Researcher: A tryptophan on a strand marks the binding site of our target, small ribosomal subunit protein bS6 from the Microgenomates group.

The target sequence is MRDYELTLVISPDLGSEETKTLLTKIKKIVEEPKGKVTKTNEWGRKDLAYPIAKKQVGYFVLLEINLPEDQPKEIERKLKLEEGILRFLLVKAEKPASAKVKANKGGENVSQVFK

The starting minibinder is DEELKEYILSRPAYRRVIYLLGGPERVREETRRRMYRRNRERLRRLAREAREEGRDPTLEEVLRAMLPN

The two are predicted to dock like this:
Amino acid sequence: MRDYELTLVISPDLGSEETKTLLTKIKKIVEEPKGKVTKTNEWGRKDLAYPIAKKQVGYFVLLEINLPEDQPKEIERKLKLEEGILRFLLVKAEKPASAKVKANKGGENVSQVFK
Amino acid sequence: DEELKEYILSRPAYRRVIYLLGGPERVREETRRRMYRRNRERLRRLAREAREEGRDPTLEEVLRAMLPN
Repeated sequence: MRDYELTLVISPDLGSEETKTLLTKIKKIVEEPKGKVTKTNEWGRKDLAYPIAKKQVGYFVLLEINLPEDQPKEIERKLKLEEGILRFLLVKAEKPASAKVKANKGGENVSQVFK
Repeated sequence: DEELKEYILSRPAYRRVIYLLGGPERVREETRRRMYRRNRERLRRLAREAREEGRDPTLEEVLRAMLPN
């Protein structure tokens, strides 16, 4: 099991309900091989620097996830099948925000560190 | 000045955001430069802060600097 960051650029043509359905499906794709979504950060609609599939806007979501180390390629394959995902990037997470994270228990945000 | 620019442009987080903002690889260098120019003040501030703290900028920090809306 290892931590990863999954960043998604979702089609702006999806409505709020469709977007929530897609995110739920993505979380199930992560959970299917015994993965876990540990944090969800929805940045929302952002202007793209260059159009993707002729879209000028994307809906950005950043996920922190925990996966078996042999699963990232399979997750990527499944994500490529999703029509609502314009682009994604799955990378190994580096060490969490600070060296002080060792004493930190799950469930606590580091919001005080990143004001 | 040019040192801060080269620092931020070379960070993994910056390159990742440029990838996520789209475009074929052939235009990625142009996009990298254009987005820096559009967000020069915010990116220079981020670069200075990250260097003073001895850390790399995070993807979220770069996104915030480049996509303030």

Modeller: Every structure and change in binding here is predicted, not measured.

Researcher: Is this binder improved by T31W+L67Q?

Modeller: It appears not; predicted binding stays about level. In binder helix 3, W31 rests against target A49 and Y50, where threonine only grazed A49. But binder loop residue 67 mostly lets go of target K46, and binder R34 loses its hydrogen bond to the A49 backbone. Gains and losses may cancel.

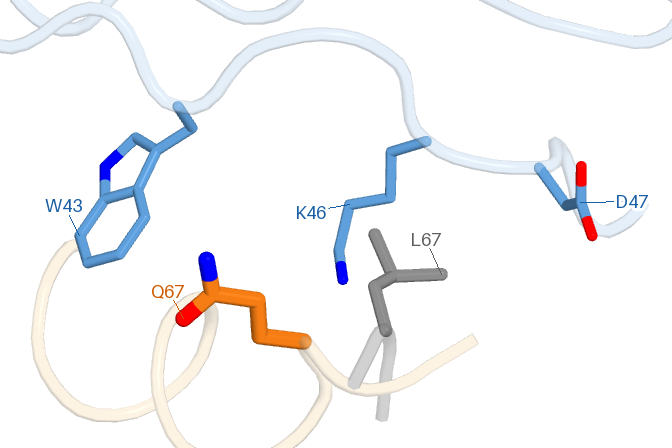
L67Q beside target W43, K46 and D47, with the old side chain gray, the new one orange and target residues blue. These views use one predicted model apiece and draw its polar contacts as dashes; only those that persist from model to model count as bonds in the text.

Researcher: Would swapping the working design for the E60K+L63V variant improve our hit?

Modeller: No, the predicted change is lateral. In binder helix 4, both positions keep touching target W43. K60 gains a salt bridge to target E64 but sits near target K39, whose like charge may offset the benefit.

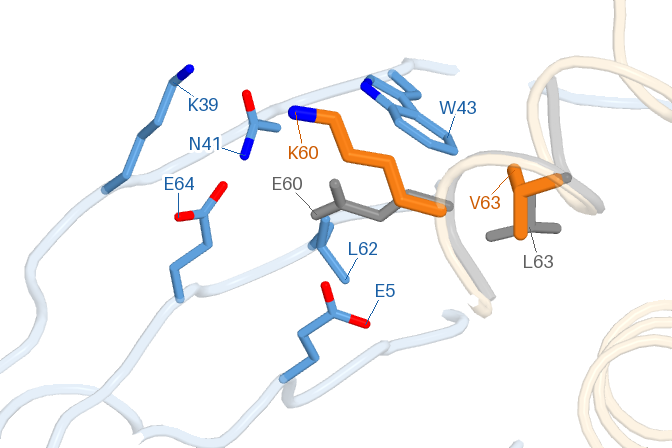
E60K+L63V near target K39, W43 and E64, with the old binder overlaid on the new pose.

Researcher: Suppose someone swaps in T31I+E60W. Is that an upgrade?

Modeller: No, more of a wash in the predictions, so the starting design stays. Binder I31 only skims target A49 and Y50. Binder W60 meets target W43 but loses the glutamate's contact with L62, so the extra bulk seems to buy little.

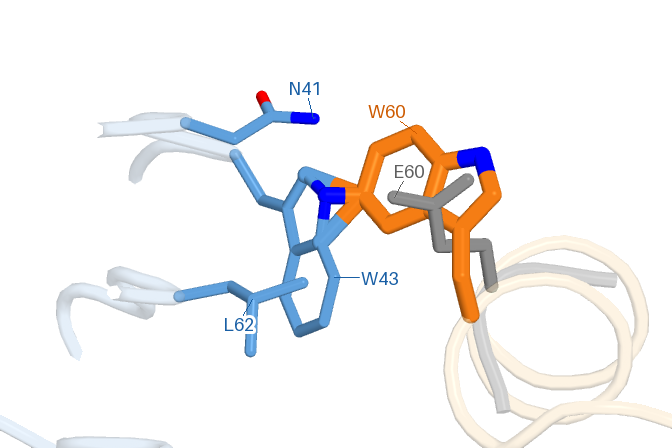
E60W beside target N41, W43 and L62.

Researcher: Is the binder improved by L59S+E60R?

Modeller: It appears so, with a large predicted gain, and this becomes the working design. Binder R60 still lies against target W43 and L62 and adds salt bridges to target E5 and E64. Arginine's broad, positive tip plausibly suits these acidic strand residues. Binder position 59 trades a faint touch on target T7 for faint ones on L89 and V91. The pose also shifts, and neither replacement can take sole credit.

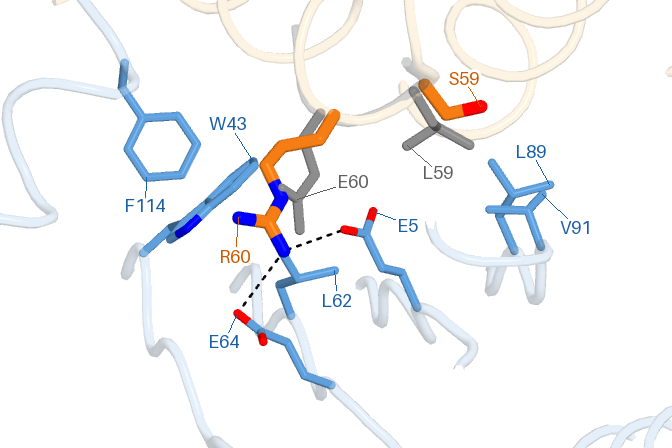
L59S+E60R near target E5, W43, E64 and L89, with the old binder overlaid on the new pose.

Researcher: Would moving to the G23Y+P68S variant improve our hit?

Modeller: No, a large predicted setback. Binder loop residue 23 keeps its backbone hydrogen bond to target R87 and now reaches A49 and Y50. Meanwhile binder T31 leaves Y50, and position 68 loses its slight touch on target K46. These contacts don't readily explain so large a drop.

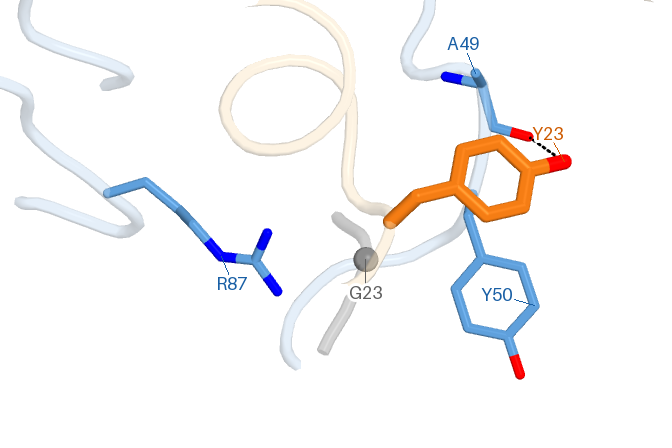
G23Y beside target A49, Y50 and R87.

Researcher: Suppose Y19A+G22A goes in. Would that be an upgrade?

Modeller: Yes, a predicted upgrade, and both helix 2 replacements carry forward. Binder A19 touches target V113 instead of R87, while A22 settles against target Y50, which glycine only brushed. The pose shifts: binder L21 gives up backbone hydrogen bonds to target A49 and Y50, and the backbones of binder L20 and L21 take over bonding to R87. The alanines may together let the helix seat better.

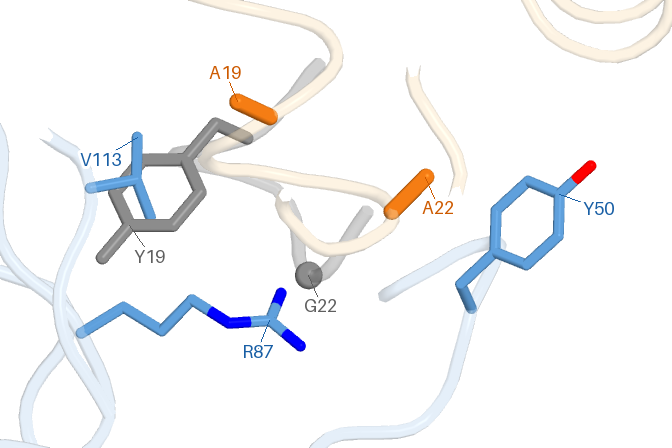
Y19A+G22A near target Y50, R87 and V113, with the old binder overlaid on the new pose.

Researcher: Does L20V+R55D improve the binder?

Modeller: It appears not; predicted binding worsens sharply. Binder L20 nestles among target T7, V9, R87, F88 and L89, whereas valine reaches only L89. The pose shifts and contacts with target Y50 fall away. Binder loop residue 55, previously free, just grazes target S98. Valine is probably too short for this patch, though its effect isn't isolated.

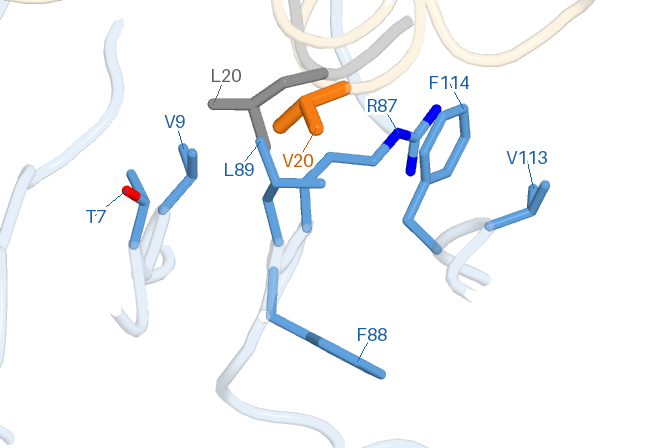
L20V among target T7, V9, R87, F88 and L89.

Researcher: Would trading the working design for R11E+L67A help?

Modeller: No, a major predicted setback, and the variant cannot be placed reliably on the target. Binder loop residue R11 had no lasting contact, while L67 lay against target W43, K46 and F60. Losing that hydrophobic contact may matter, as may the charge reversal.

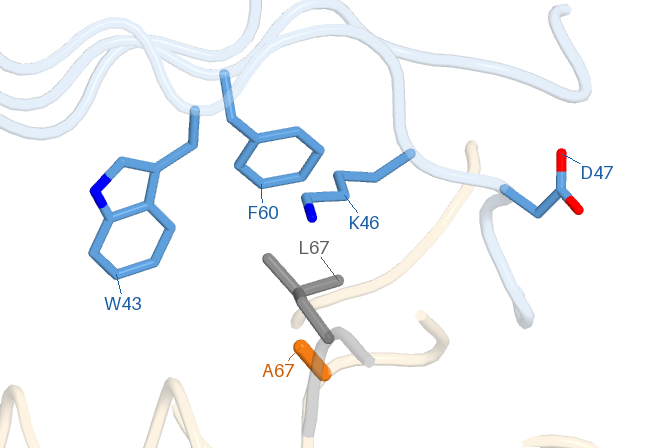
L67A overlaid on the earlier pose, near target W43, K46 and F60.

Researcher: Suppose we take R60K+R64M. An upgrade?

Modeller: No, a steep predicted downgrade. Binder K60 keeps the salt bridge to target E64 but not to E5, while binder M64 touches target W43 as arginine did. Binder S59 also loses a backbone hydrogen bond to target E94. As in the earlier lysine round, positive charge alone seems insufficient.

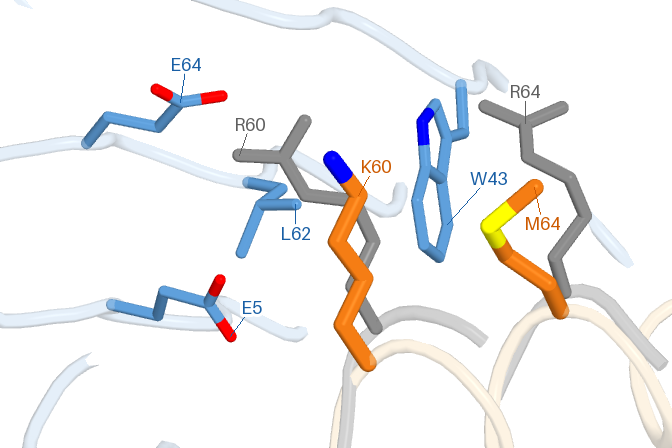
R60K+R64M beside target E5, W43, L62 and E64.

Researcher: Is the binder improved by G23L+R26M?

Modeller: It appears not; modelled binding is far worse. In the binder loop, L23 only skims target P51 and R87, and M26 preserves the contact with target Y50. Binder L21, however, loses its backbone bond to R87. Glycine may allow a turn that larger residues resist.

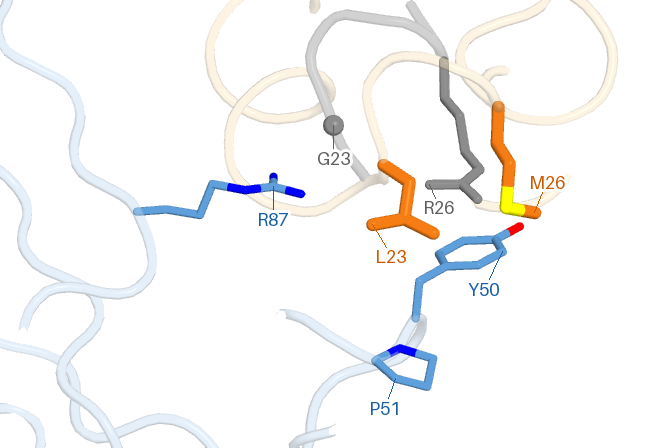
G23L+R26M near target Y50, P51 and R87, with the old binder overlaid on the new pose.

Researcher: Would switching to T31S+R60E improve our hit?

Modeller: No, a large setback is predicted. Binder E60 still touches target W43 and L62, but faces target E5 and E64 with like charge, probably turning attraction into repulsion. The smaller binder S31 also loses most of its contact with target Y50.

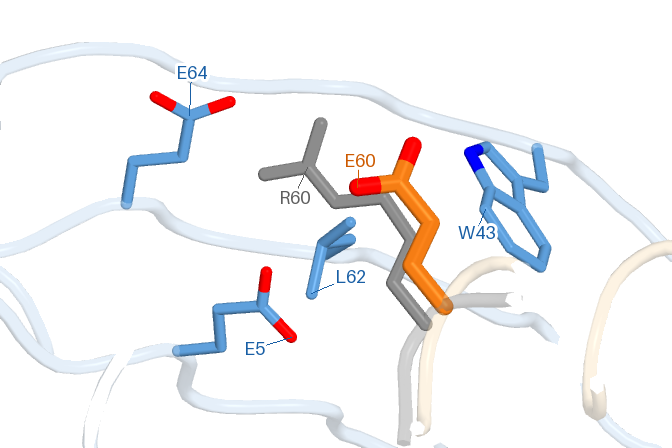
R60E beside target E5, W43, L62 and E64.

Researcher: Suppose it is D56E+R60E instead. Is that an upgrade?

Modeller: No, a severe predicted downgrade. Binder loop residue 56 loses only a glancing contact with target K105, while the salt bridges to target E5 and E64 vanish again and the pose shifts. The replacement these rounds share, R60E, is the likely cause.

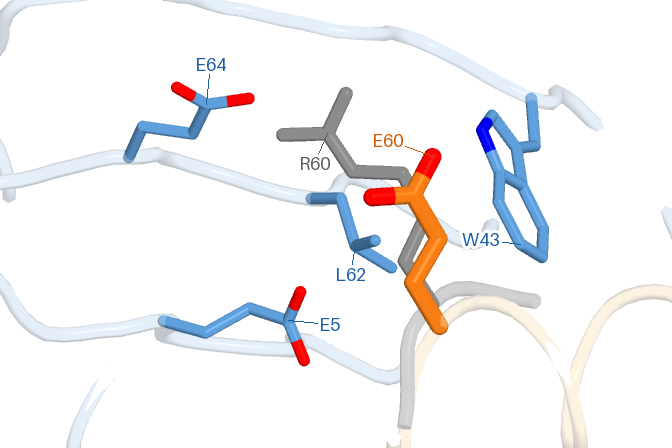
R60E with target E5 and E64, alongside W43 and L62.

Researcher: Does A19Y+S59D improve the binder?

Modeller: It appears not; predicted binding worsens. Binder Y19 leaves target V113 and hardly reaches R87. Binder D59 touches target V91 but lacks serine's hydrogen bonds to target E94, an unlikely partner for another acid. The pose shifts, and either replacement could be responsible.

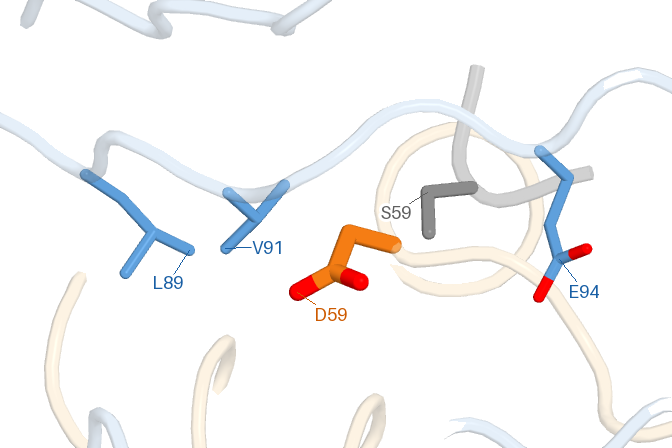
S59D beside target L89, V91 and E94.

Researcher: Would exchanging the working design for T31L+S59R help?

Modeller: No, a large predicted setback, with no dependable binding arrangement. Binder T31 had leaned on target Y50, and binder S59 had bonded to target E94. Larger side chains may not fit, but there are no trustworthy new contacts to confirm that.

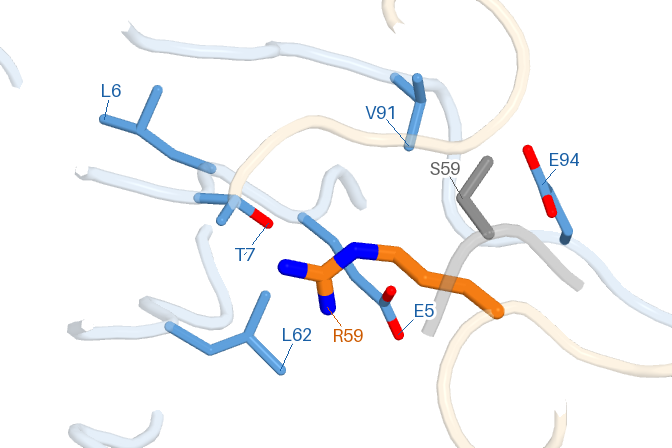
S59R overlaid on the earlier pose, near target E5, T7, V91 and E94.

Researcher: Suppose someone swaps in Y7W+V17A. Would that upgrade binding?

Modeller: Yes, a predicted upgrade, and it becomes the working design. Neither binder position, in helices 1 and 2 respectively, holds a steady target contact before or after. Elsewhere, binder L63 gains target T7, and binder S59 loses its backbone bond to target E94. The contacts don't explain the gain; a change in the binder's internal packing is one possibility.

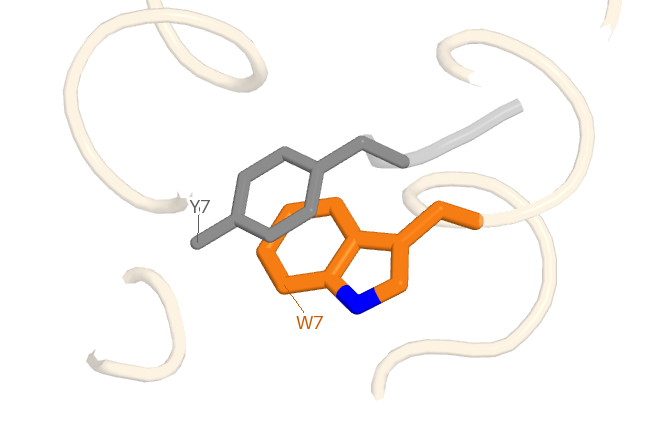
Y7W, with no target residue close enough to draw.

Researcher: Is this binder improved by R16K+G23D?

Modeller: It appears not; predicted binding falls steeply. In binder helix 2, K16 keeps target L89 and adds V91, while binder D23, like glycine, only brushes target R87. Backbone bonding to R87 moves from binder L21 to A19 and A22, and binder R26 leaves target Y50. Removing the glycine may again disturb the loop.

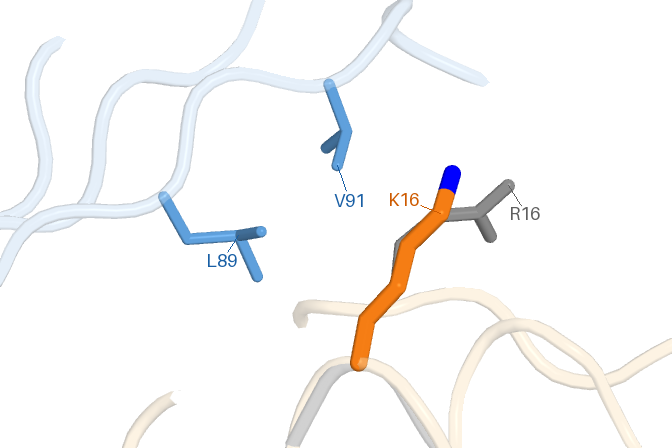
R16K near target L89 and V91, with the old binder overlaid on the new pose.

Researcher: Would adopting A19I+L67W improve our hit?

Modeller: No, a large predicted setback, and no reliable placement emerges. Binder A19 had fitted against target V113, and binder L67 against target W43, K46 and F60. Added bulk could crowd either site.

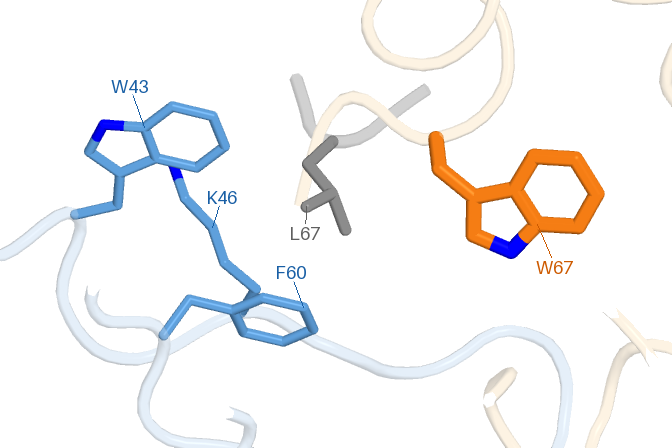
L67W overlaid on the earlier pose, near target W43, K46 and F60.

Researcher: Which design comes out best?

Modeller: The one carrying Y7W+V17A+Y19A+G22A+L59S+E60R, predicted to bind far better than the start, with a confidently modelled interface.

Its sequence is DEELKEWILSRPAYRRAIALLAGPERVREETRRRMYRRNRERLRRLAREAREEGRDPTSREVLRAMLPN

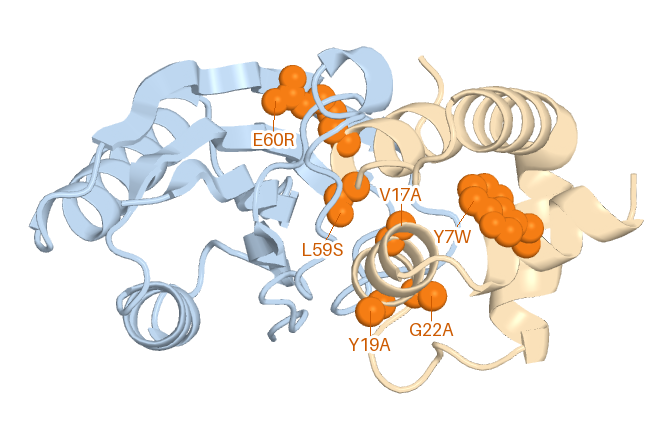
The final complex, target pale blue and binder pale orange, with side chains that differ from the start as orange spheres.

Researcher: What does this target want from a binder?

Modeller: The replacements come in pairs, so individual preferences are inferred. The predictions favor arginine at binder position 60, bridging target E5 and E64, with binder L63, R64 and L67 gathered around target W43. They favor leucine at binder 20 to cover the patch around target V9 and L89, with the backbones of 20 and 21 bonding to target R87. Small binder residues suit the surroundings: alanine at 19 and 22, glycine at 23 and serine at 59. Binder A22, R26 and T31 hold target Y50, and binder W7 and A17 are favored together without direct contact.

In the binder, the predictions argue against an acid or lysine in place of R60, a shorter side chain at 20, bulk at 19 or 23, and charge at 59. Leucine is the safer choice at 67: the glutamine variant is tolerated in the starting design, but later variants carrying alanine or tryptophan fare far worse.